The target is dTDP-4-dehydrorhamnose 3,5-epimerase.

Target sequence: MTEEITRTKFLQPEKKPIDGVIIHPLRVIPDERGRLMEIMRRDDPFFNGFGQVYMTTVYPGVVKAWHYHAVQVDRFTCIKGMIKAVLYDDRENSPTRGALNEIFMGEHNPCLVVIPAGVYHGWKCVGESEAYVVNVPSEPYNRTDPDEYRLDPHVGGIPYDWSRVDG

Starting nanobody binder: QVQLVESGGGLVQAGGSLRLSCAASGYTFSIRLRGWFRQAPGKEREGVAAMFLKIGKTLYADSVKGRFTISRDKGKNTVYLQMDSLKPEDTATYYCAADSPVGPGYSDYHWGQGTQVTVSS

Computed backbone of the complex, before any changes:
């Protein structure tokens, strides 16, 4: 009885914009041959060095979360398909501590999301086909001394329910 | 080649205390998370407490905040869960876990065998 009440989907963390997160719209230039979309430029105001570029995918309904970096800044976009990106701010000195942001992005909302260090993040494929995510982090991945910390998306302690939401 | 061994479970009365230990052996240099999970019969496994190694950040489930404390010894190969003010709803199998990142968003995840904690009313 008590467990049923605690499983309701009425829990709603703060939705105010997380301090330091940038949602940068990406321009798509179409013509009869296809389209162009620049992802990131060295002269972008949020550019703070190049670490690496990588691509990762996610199959329909799959969640890749939670990721946390102590130093690395992520700059990522979805170039094919659609994702729900979710960011959670638990930084001790943040004016937006406790805030959670949902960003629906990809082909129908092209943007580059800049995630400062210390902000938890992850994403779920919400379209019907495999989503392609390109990330351009500020640091290269160091396999012997990684700056990556992960929590389980469902049982890791962050209060976010990744399950499907119908309307 | 990481092995985790839990100890310290048992039967305790409500209001009592237990201290769980989790010893790690093998290649531990790239481990970035040590944590405790629990699973009661008929329930899904849930996170209880975690520590991000190297930076020292700790995290707790709301249901255990103020009652449970995760810590480690100075050797950094043993992690503890101090459980105070235990309640019958804390009854579960407790598992320790470790996360070894191997690439962006990819990890080797390691689990202990589990230790039973039973809290009688």
């Amino acid at each position: 009885m008590t467990e049923e009440i605690t499983r309701t989907k009425f829990l709603q963390p703060e939705k105010k914009p997380i301090d330091g997160v940038i949602i940068h719209p990406l321009r798509v230039i179409p013509d009869e041959r296809g389209r162009l979309m620049e992802i990131m430029r060295r002269d972008d105001p949020f550019f703070n060095g190049f670490g690496q570029v990588y691509m990762t995918t996610v199959y329909p309904g799959v969640v890749k979360a939670w990721h946390y970096h102590a130093v690395q800044v992520d700059r990522f976009t979805c170039i094919k398909g659609m994702i729900k990106a979710v960011l959670y701010d638990d930084r001790e000195n943040s004016p937006t501590r406790g805030a959670l942001n949902e960003i629906f992005m990809g082909e129908h909302n092209p943007c580059l999301v800049v995630i400062p260090a210390g902000v938890y993040h992850g994403w779920k494929c919400v379209g019907e086909s495999e989503a392609y995510v390109v990330n351009v982090p500020s640091e290269p991945y160091n396999r012997t001394d990684p700056d990556e910390y992960r929590l389980d998306p469902h049982v890791g302690g962050i209060p976010y329910d990744w399950s499907r939401v119908d309307g | 080649q990481v092995q985790l061994v839990e100890s310290g479970g048992g039967l305790v009365q409500a209001g009592g205390s237990l201290r769980l230990s989790c010893a790690a052996s093998g290649y531990t240099f790239s481990i970035r998370l040590r944590g405790w999970f629990r699973q009661a019969p008929g329930k899904e496994r849930e996170g209880v407490a975690a520590m991000f190694l190297k930076i020292g950040k700790t995290l707790y489930a709301d249901s255990v905040k103020g009652r449970f404390t995760i810590s480690r010894d100075k050797g950094k190969n043993t992690v503890y869960l101090q459980m105070d003010s235990l309640k019958p709803e804390d009854t579960a199998t407790y598992y320790c876990a470790a996360d070894s990142p191997v690439g962006p968003g990819y990890s080797d995840y390691h689990w202990g065998q589990g230790t039973q904690v039973t809290v009688s009313s």

All structures and binding changes here are computed rather than measured, and reflect how a structure prediction model rates each variant's interface.

## Candidate 1

The binder substitutions are K57->F in CDR2 and G105->W in CDR3. K57 lies against target Y68 and Y120 and forms a salt bridge with target D90. The G105 backbone hydrogen-bonds to target E148.

Predicted binding is far weaker than for the starting design, which remains the incumbent. The model cannot place the binder reliably, so the lost salt bridge and added bulk are only possible causes.

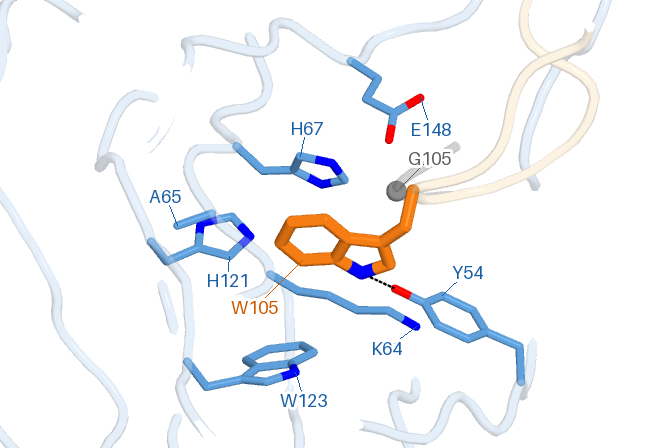
G105->W near target K64, H67, W123 and E148, with the old residue gray, the new one orange and target residues blue. Dashes in these pictures mark polar contacts in a single prediction; the discussion ignores those that don't recur across predictions.

## Candidate 2

L33->I in CDR1 accompanies F52->W in CDR2. L33 grazes target R150 and L151, while F52 sits among target Y68, Y120, Y149 and L151.

The candidate ranks worse. I33 makes no steady contact, W52 misses target Y120, and binder R32 loses its salt bridge to target D145. The larger ring may fit this tyrosine patch less well.

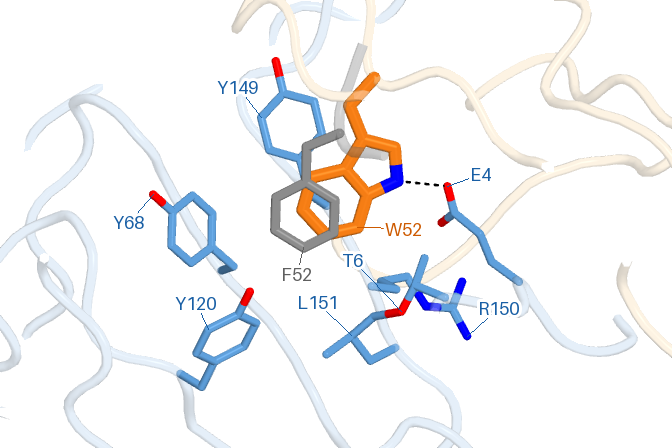
F52->W beside target Y68, Y120, Y149 and L151.

## Candidate 3

A50->L and I55->F enlarge two CDR2 residues. A50 only brushes target L151, and I55 rests against target Y68, A70 and Y149.

Predicted binding is greatly reduced. No reliable pose emerges, perhaps because one or both positions lack room.

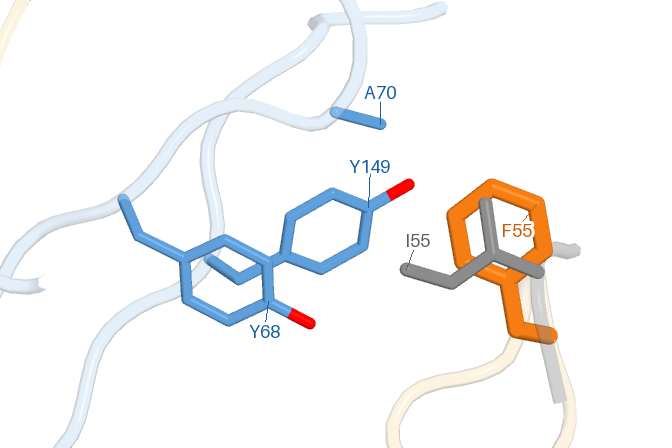
I55->F beside target Y68, A70 and Y149.

## Candidate 4

This candidate combines R32->I, F52->T, L59->M and S107->Y. In CDR1, R32 pairs with target D145, hydrogen-bonds to the target P146 backbone and touches target Y149. F52 occupies the tyrosine patch, L59 meets target L151, and S107 hydrogen-bonds to target R150.

Together they are predicted to weaken binding. The binder shifts, with M59 reaching target D152, V155 and G156, and Y107 bonding to target E148. These gains apparently cannot replace the salt bridge at 32 and the packing that the small T52 gives up.

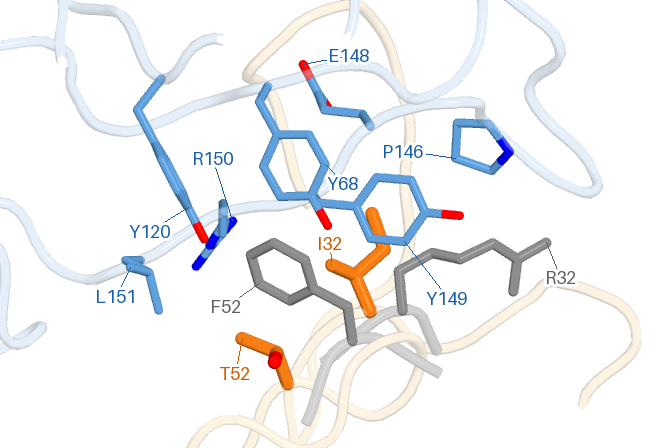
R32->I and F52->T with target Y68, Y120, P146, Y149 and R150.

## Candidate 5

I55->Y puts a ring beside target Y68, A70 and Y149. P101->V replaces a CDR3 proline lying against target P146 and E148.

By the model, this candidate is far less likely to bind, and its placement is uncertain. Crowding at 55 would fit candidate 3 too, but losing proline's rigidity could also matter.

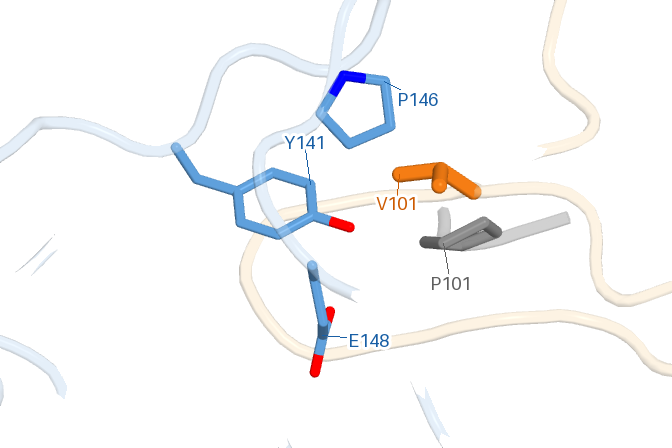
P101->V, laid onto the incumbent's pose, near target Y141, P146 and E148.

## Candidate 6

R32->M removes the charge facing target D145, and L59->Y enlarges a CDR2 residue touching target L151.

Predicted binding is reduced. Y59 gains hydrogen bonds to target D90 and Y120, but M32 keeps only its packing against target P146, and binder framework residues F37 and G47 release target V155. The losses seem to outweigh the new bonds.

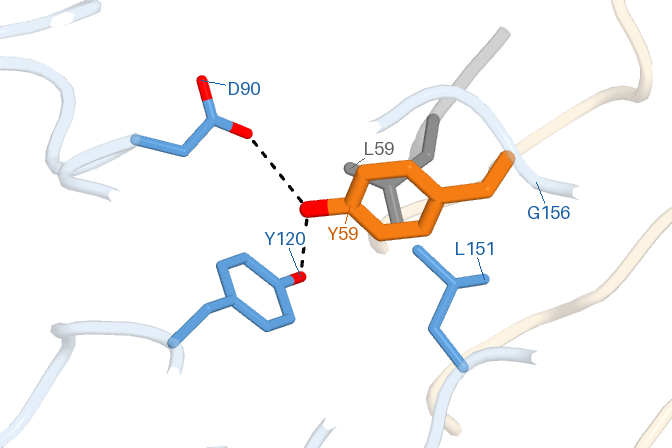
L59->Y with target D90, Y120 and L151.

## Candidate 7

F29->D changes a CDR1 residue with no steady contact. F52->M puts a flexible chain in place of the ring in the target's tyrosine patch.

Predicted binding is improved, and this becomes the incumbent. M52 retains target Y68, Y120 and Y149, binder L33 settles against target L151, and D29 grazes target T144. Methionine may adapt better to the patch, though neither substitution is tested alone.

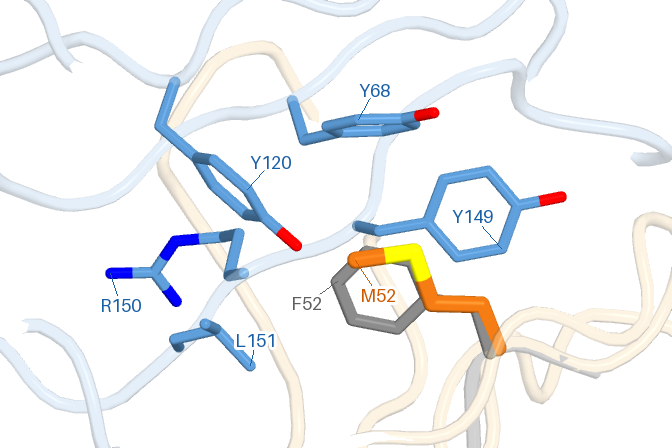
F52->M among target Y68, Y120, Y149 and L151.

## Candidate 8

G105->D and Y109->D add negative charge to CDR3. G105 bonds through its backbone to target E148, while Y109 has no steady partner.

Predicted binding is essentially unchanged, so the incumbent stays. D105 gains a salt bridge to target K64 and a hydrogen bond to target T56, and D109 remains free. The E148 bond and binder Y106's bond to K64 disappear, suggesting an even trade.

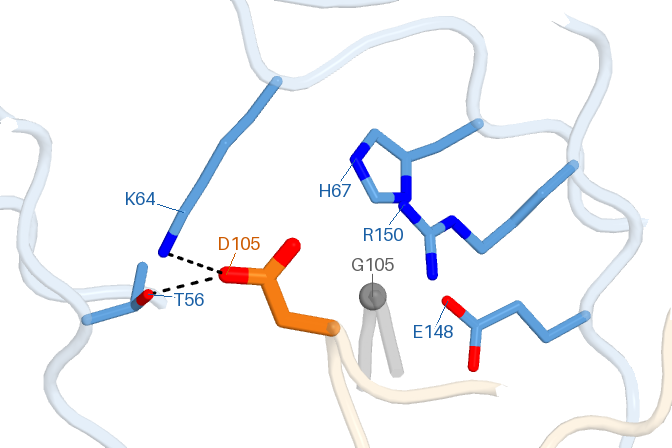
G105->D near target T56, K64 and E148.

## Candidate 9

R32->Q neutralizes the partner of target D145, and M52->F restores the ring beside target Y68, Y120 and Y149.

The pair ranks far worse. Q32 only skims target P146 and E148, and F52 holds just target Y149 and L151. Since phenylalanine is tolerated in the starting design, the lost arginine probably contributes to so large a drop.

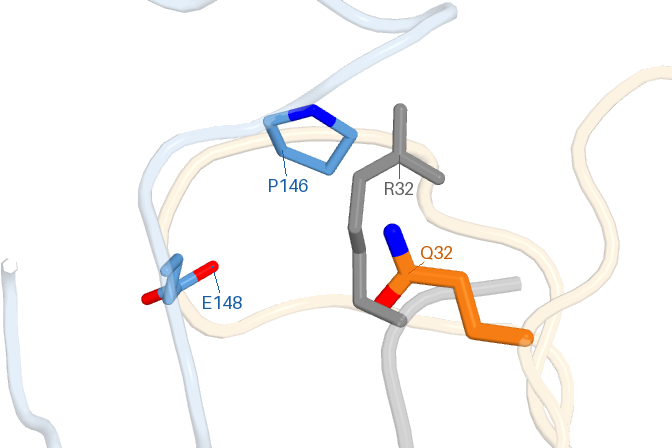
R32->Q near target P146 and E148, with the incumbent laid onto the new pose.

## Candidate 10

The substitutions are R32->Y and Y106->R. R32 engages target D145, P146 and Y149, and Y106 hydrogen-bonds to target K64.

The candidate ranks about the same and is not kept. R106 merely brushes target R150, but Y32 hydrogen-bonds to target D145 and the P146 backbone and preserves the packing. Reach and hydrogen bonding may therefore matter more at 32 than charge itself.

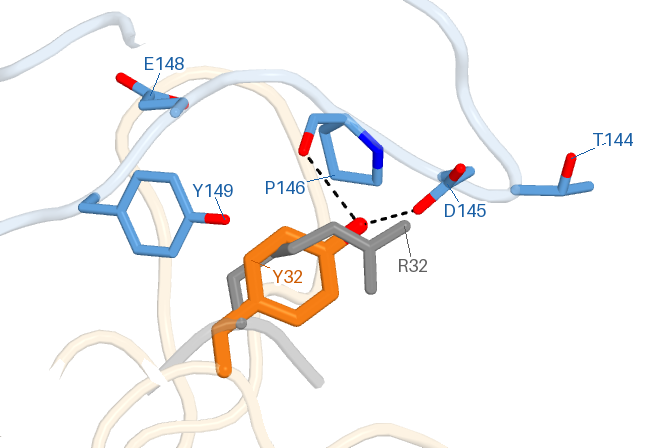
R32->Y with target D145, P146 and Y149.

## Candidate 11

R32->S shortens the side chain reaching target D145 and P146, while M52->F again changes the contact with the target tyrosines.

Predicted binding is much weaker, with no dependable pose to inspect. Serine is plausibly too short to stand in for arginine, though the reversion at 52 may share the blame.

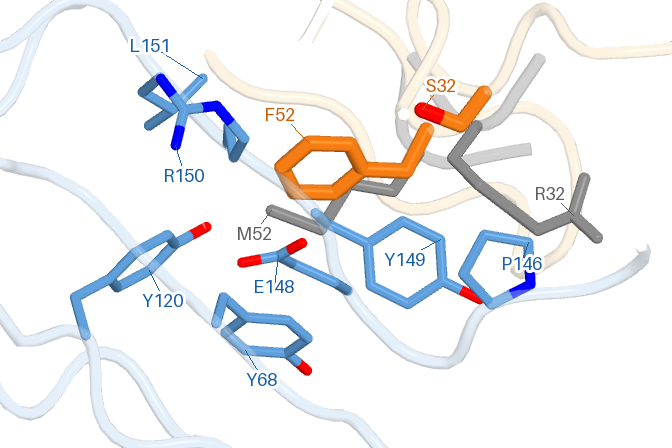
M52->F and R32->S with target Y68, Y120, P146 and Y149.

## Candidate 12

L33->F, L59->P, G103->R and Y106->F come together. Both leucines touch target L151, the G103 backbone bonds to target Y141, and Y106 bonds to target K64.

This set is predicted to weaken binding sharply. The binder shifts, and although the F106 backbone bonds to target R150, F33 and P59 lose steady contact. R103 lands beside target R143, so charge repulsion may compound the lost packing.

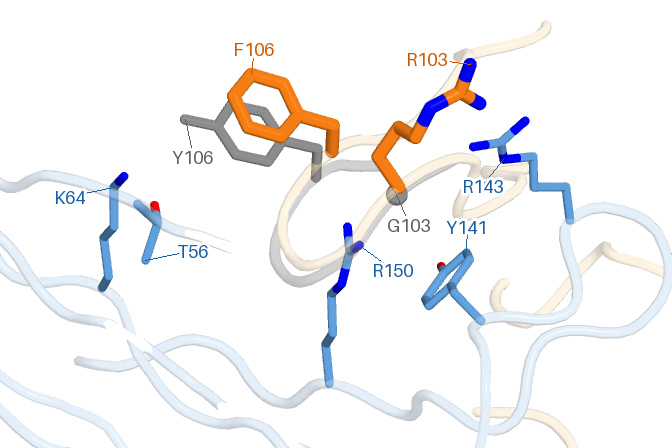
G103->R and Y106->F with target K64, Y141, R143 and R150.

## Candidate 13

L33->V trims a residue resting on target L151. V102->R replaces a CDR3 residue in light contact with target Y141 and R143.

Predicted binding is stronger, and both substitutions enter the incumbent. V33 now meets target Y149, binder F37 gains target D152, and binder L59 gains target I158, although binder Y106 releases target K64. R102 hardly touches the target, so better overall seating is a plausible explanation.

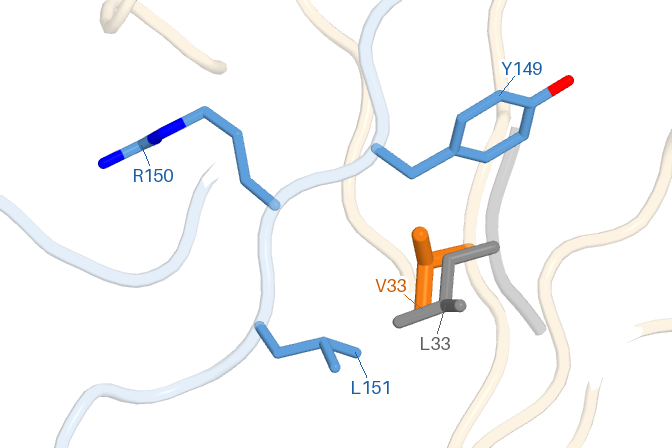
L33->V beside target Y149, R150 and L151.

## Candidate 14

R32->K keeps the positive charge facing target D145. P101->M replaces the proline that, like R32, lies against target P146.

The model finds this candidate less likely to bind. K32 keeps the salt bridge and M101 meets target E148 and R150, but neither rests on P146. Binder P104, G105 and S107 also lose contacts, suggesting that the proline helps hold CDR3 in shape.

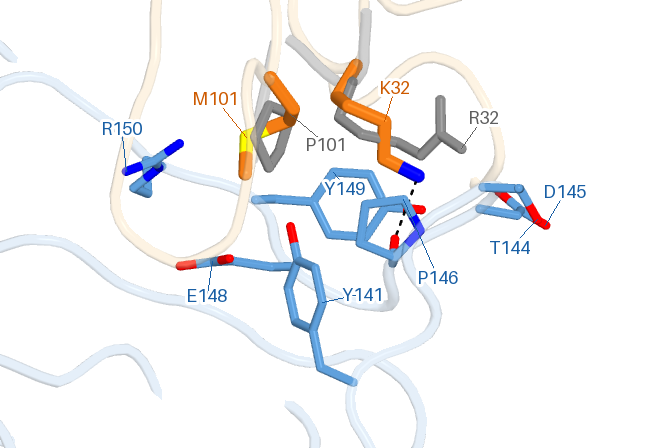
R32->K and P101->M with target D145, P146, E148 and R150.

## Candidate 15

R34->S and D99->N join a repeat of G105->D and Y109->D. Binder R34 and Y109 have no steady contacts, D99 forms a salt bridge with target R150, and G105 bonds to target E148.

The combination ranks better and becomes the incumbent. D105 bonds to target T56, pairs with target K64 and touches target H67, while N99 lies against R150. S34 and D109 stay free.

Unlike in candidate 8, binder Y106 has no bond to K64 left to lose, which may make D105 a net gain. The substitutions at 34 and 99 could equally contribute.

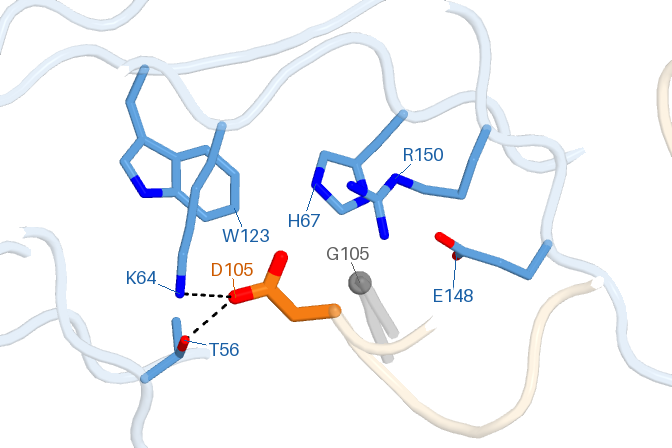
G105->D with target T56, K64 and H67.

## Candidate 16

K57->R changes the partner of target D90. G103->S, P104->K and D105->L rewrite the CDR3 stretch that meets target Y141, Y54, T56, K64 and H67.

Predicted binding is greatly reduced. R57 keeps the salt bridge, but S103 makes only glancing contact, and K104 and L105 make no steady contact. Disengagement of this stretch is the likelier cause.

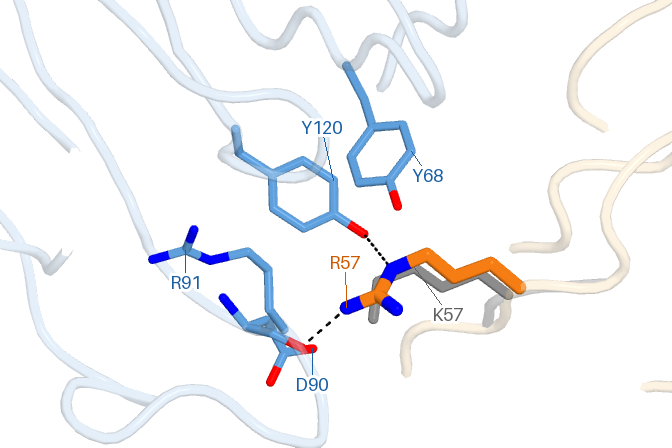
K57->R with target Y68, D90 and Y120.

## Candidate 17

The substitutions are R32->Y, V33->P, I55->N and Y106->P. R32 pairs with target D145, V33 touches target Y149 and L151, I55 touches target Y68 and Y149, and Y106 grazes target R150.

The candidate ranks far worse and cannot be placed with confidence. Since Y32 is tolerated in candidate 10, suspicion falls on the backbone constraints of the prolines or the lost hydrophobic side chain at 55.

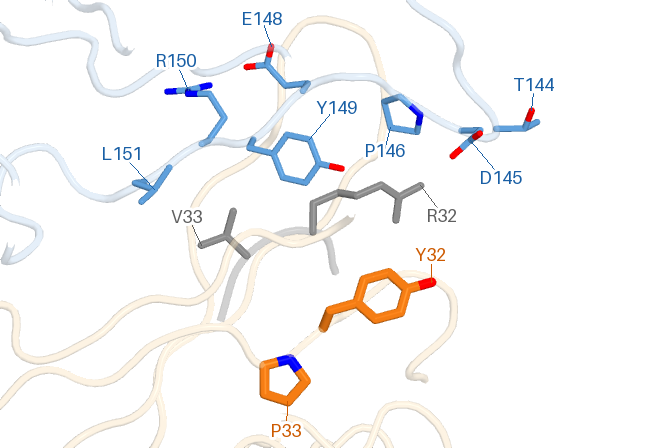
R32->Y and V33->P, laid onto the incumbent's pose, near target D145, P146, Y149 and L151.

## Candidate 18

D105->Y and Y106->W add aromatic bulk. D105 engages target T56, K64 and H67, whereas Y106 only brushes target R150.

Predicted binding is weaker. Y105 lies against target Y54, T56, H67 and W123, and W106 remains peripheral. The added packing apparently cannot offset the lost salt bridge and the contacts shed by binder V33, L59 and P101.

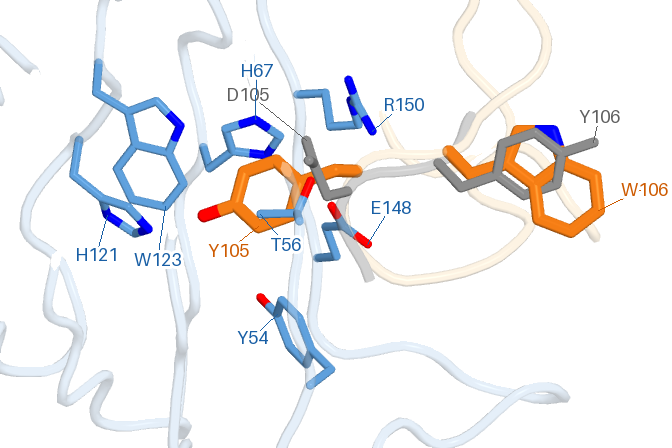
D105->Y and Y106->W with target Y54, T56, H67, W123 and R150.

## What the target wants

Candidate 15 is the best design, with a confidently modelled interface and far stronger predicted binding than the start. It carries F29->D, L33->V, R34->S, F52->M, D99->N, V102->R, G105->D and Y109->D.

Final sequence: QVQLVESGGGLVQAGGSLRLSCAASGYTDSIRVSGWFRQAPGKEREGVAAMMLKIGKTLYADSVKGRFTISRDKGKNTVYLQMDSLKPEDTATYYCAANSPRGPDYSDDHWGQGTQVTVSS

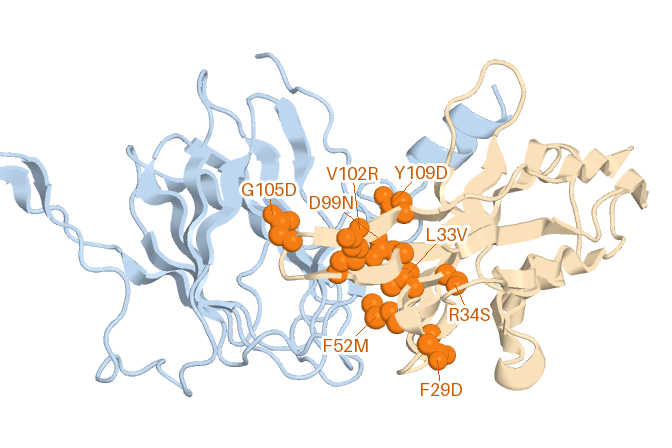
The final complex, with the target pale blue, the binder pale orange and side chains that differ from the start as orange spheres.

The predictions favor moderately sized hydrophobic side chains against target Y68, Y120, Y149 and L151, supplied by binder V33, M52, I55 and L59. Around this patch they favor complementary charges: binder R32 and K54 with target D145, binder K57 with target D90, and binder D105 with target K64. Tyrosine, which keeps the hydrogen bonds, also appears acceptable at 32. In CDR3, they favor keeping P101, G103 and P104 against target P146, Y141 and Y54.

The predictions disfavor larger rings at binder 52, aromatics at 55 or 105, short or nonpolar residues at 32, new prolines at the interface, and positive charge at 103 beside target R143. Because every candidate combines substitutions, each of these preferences remains an inference.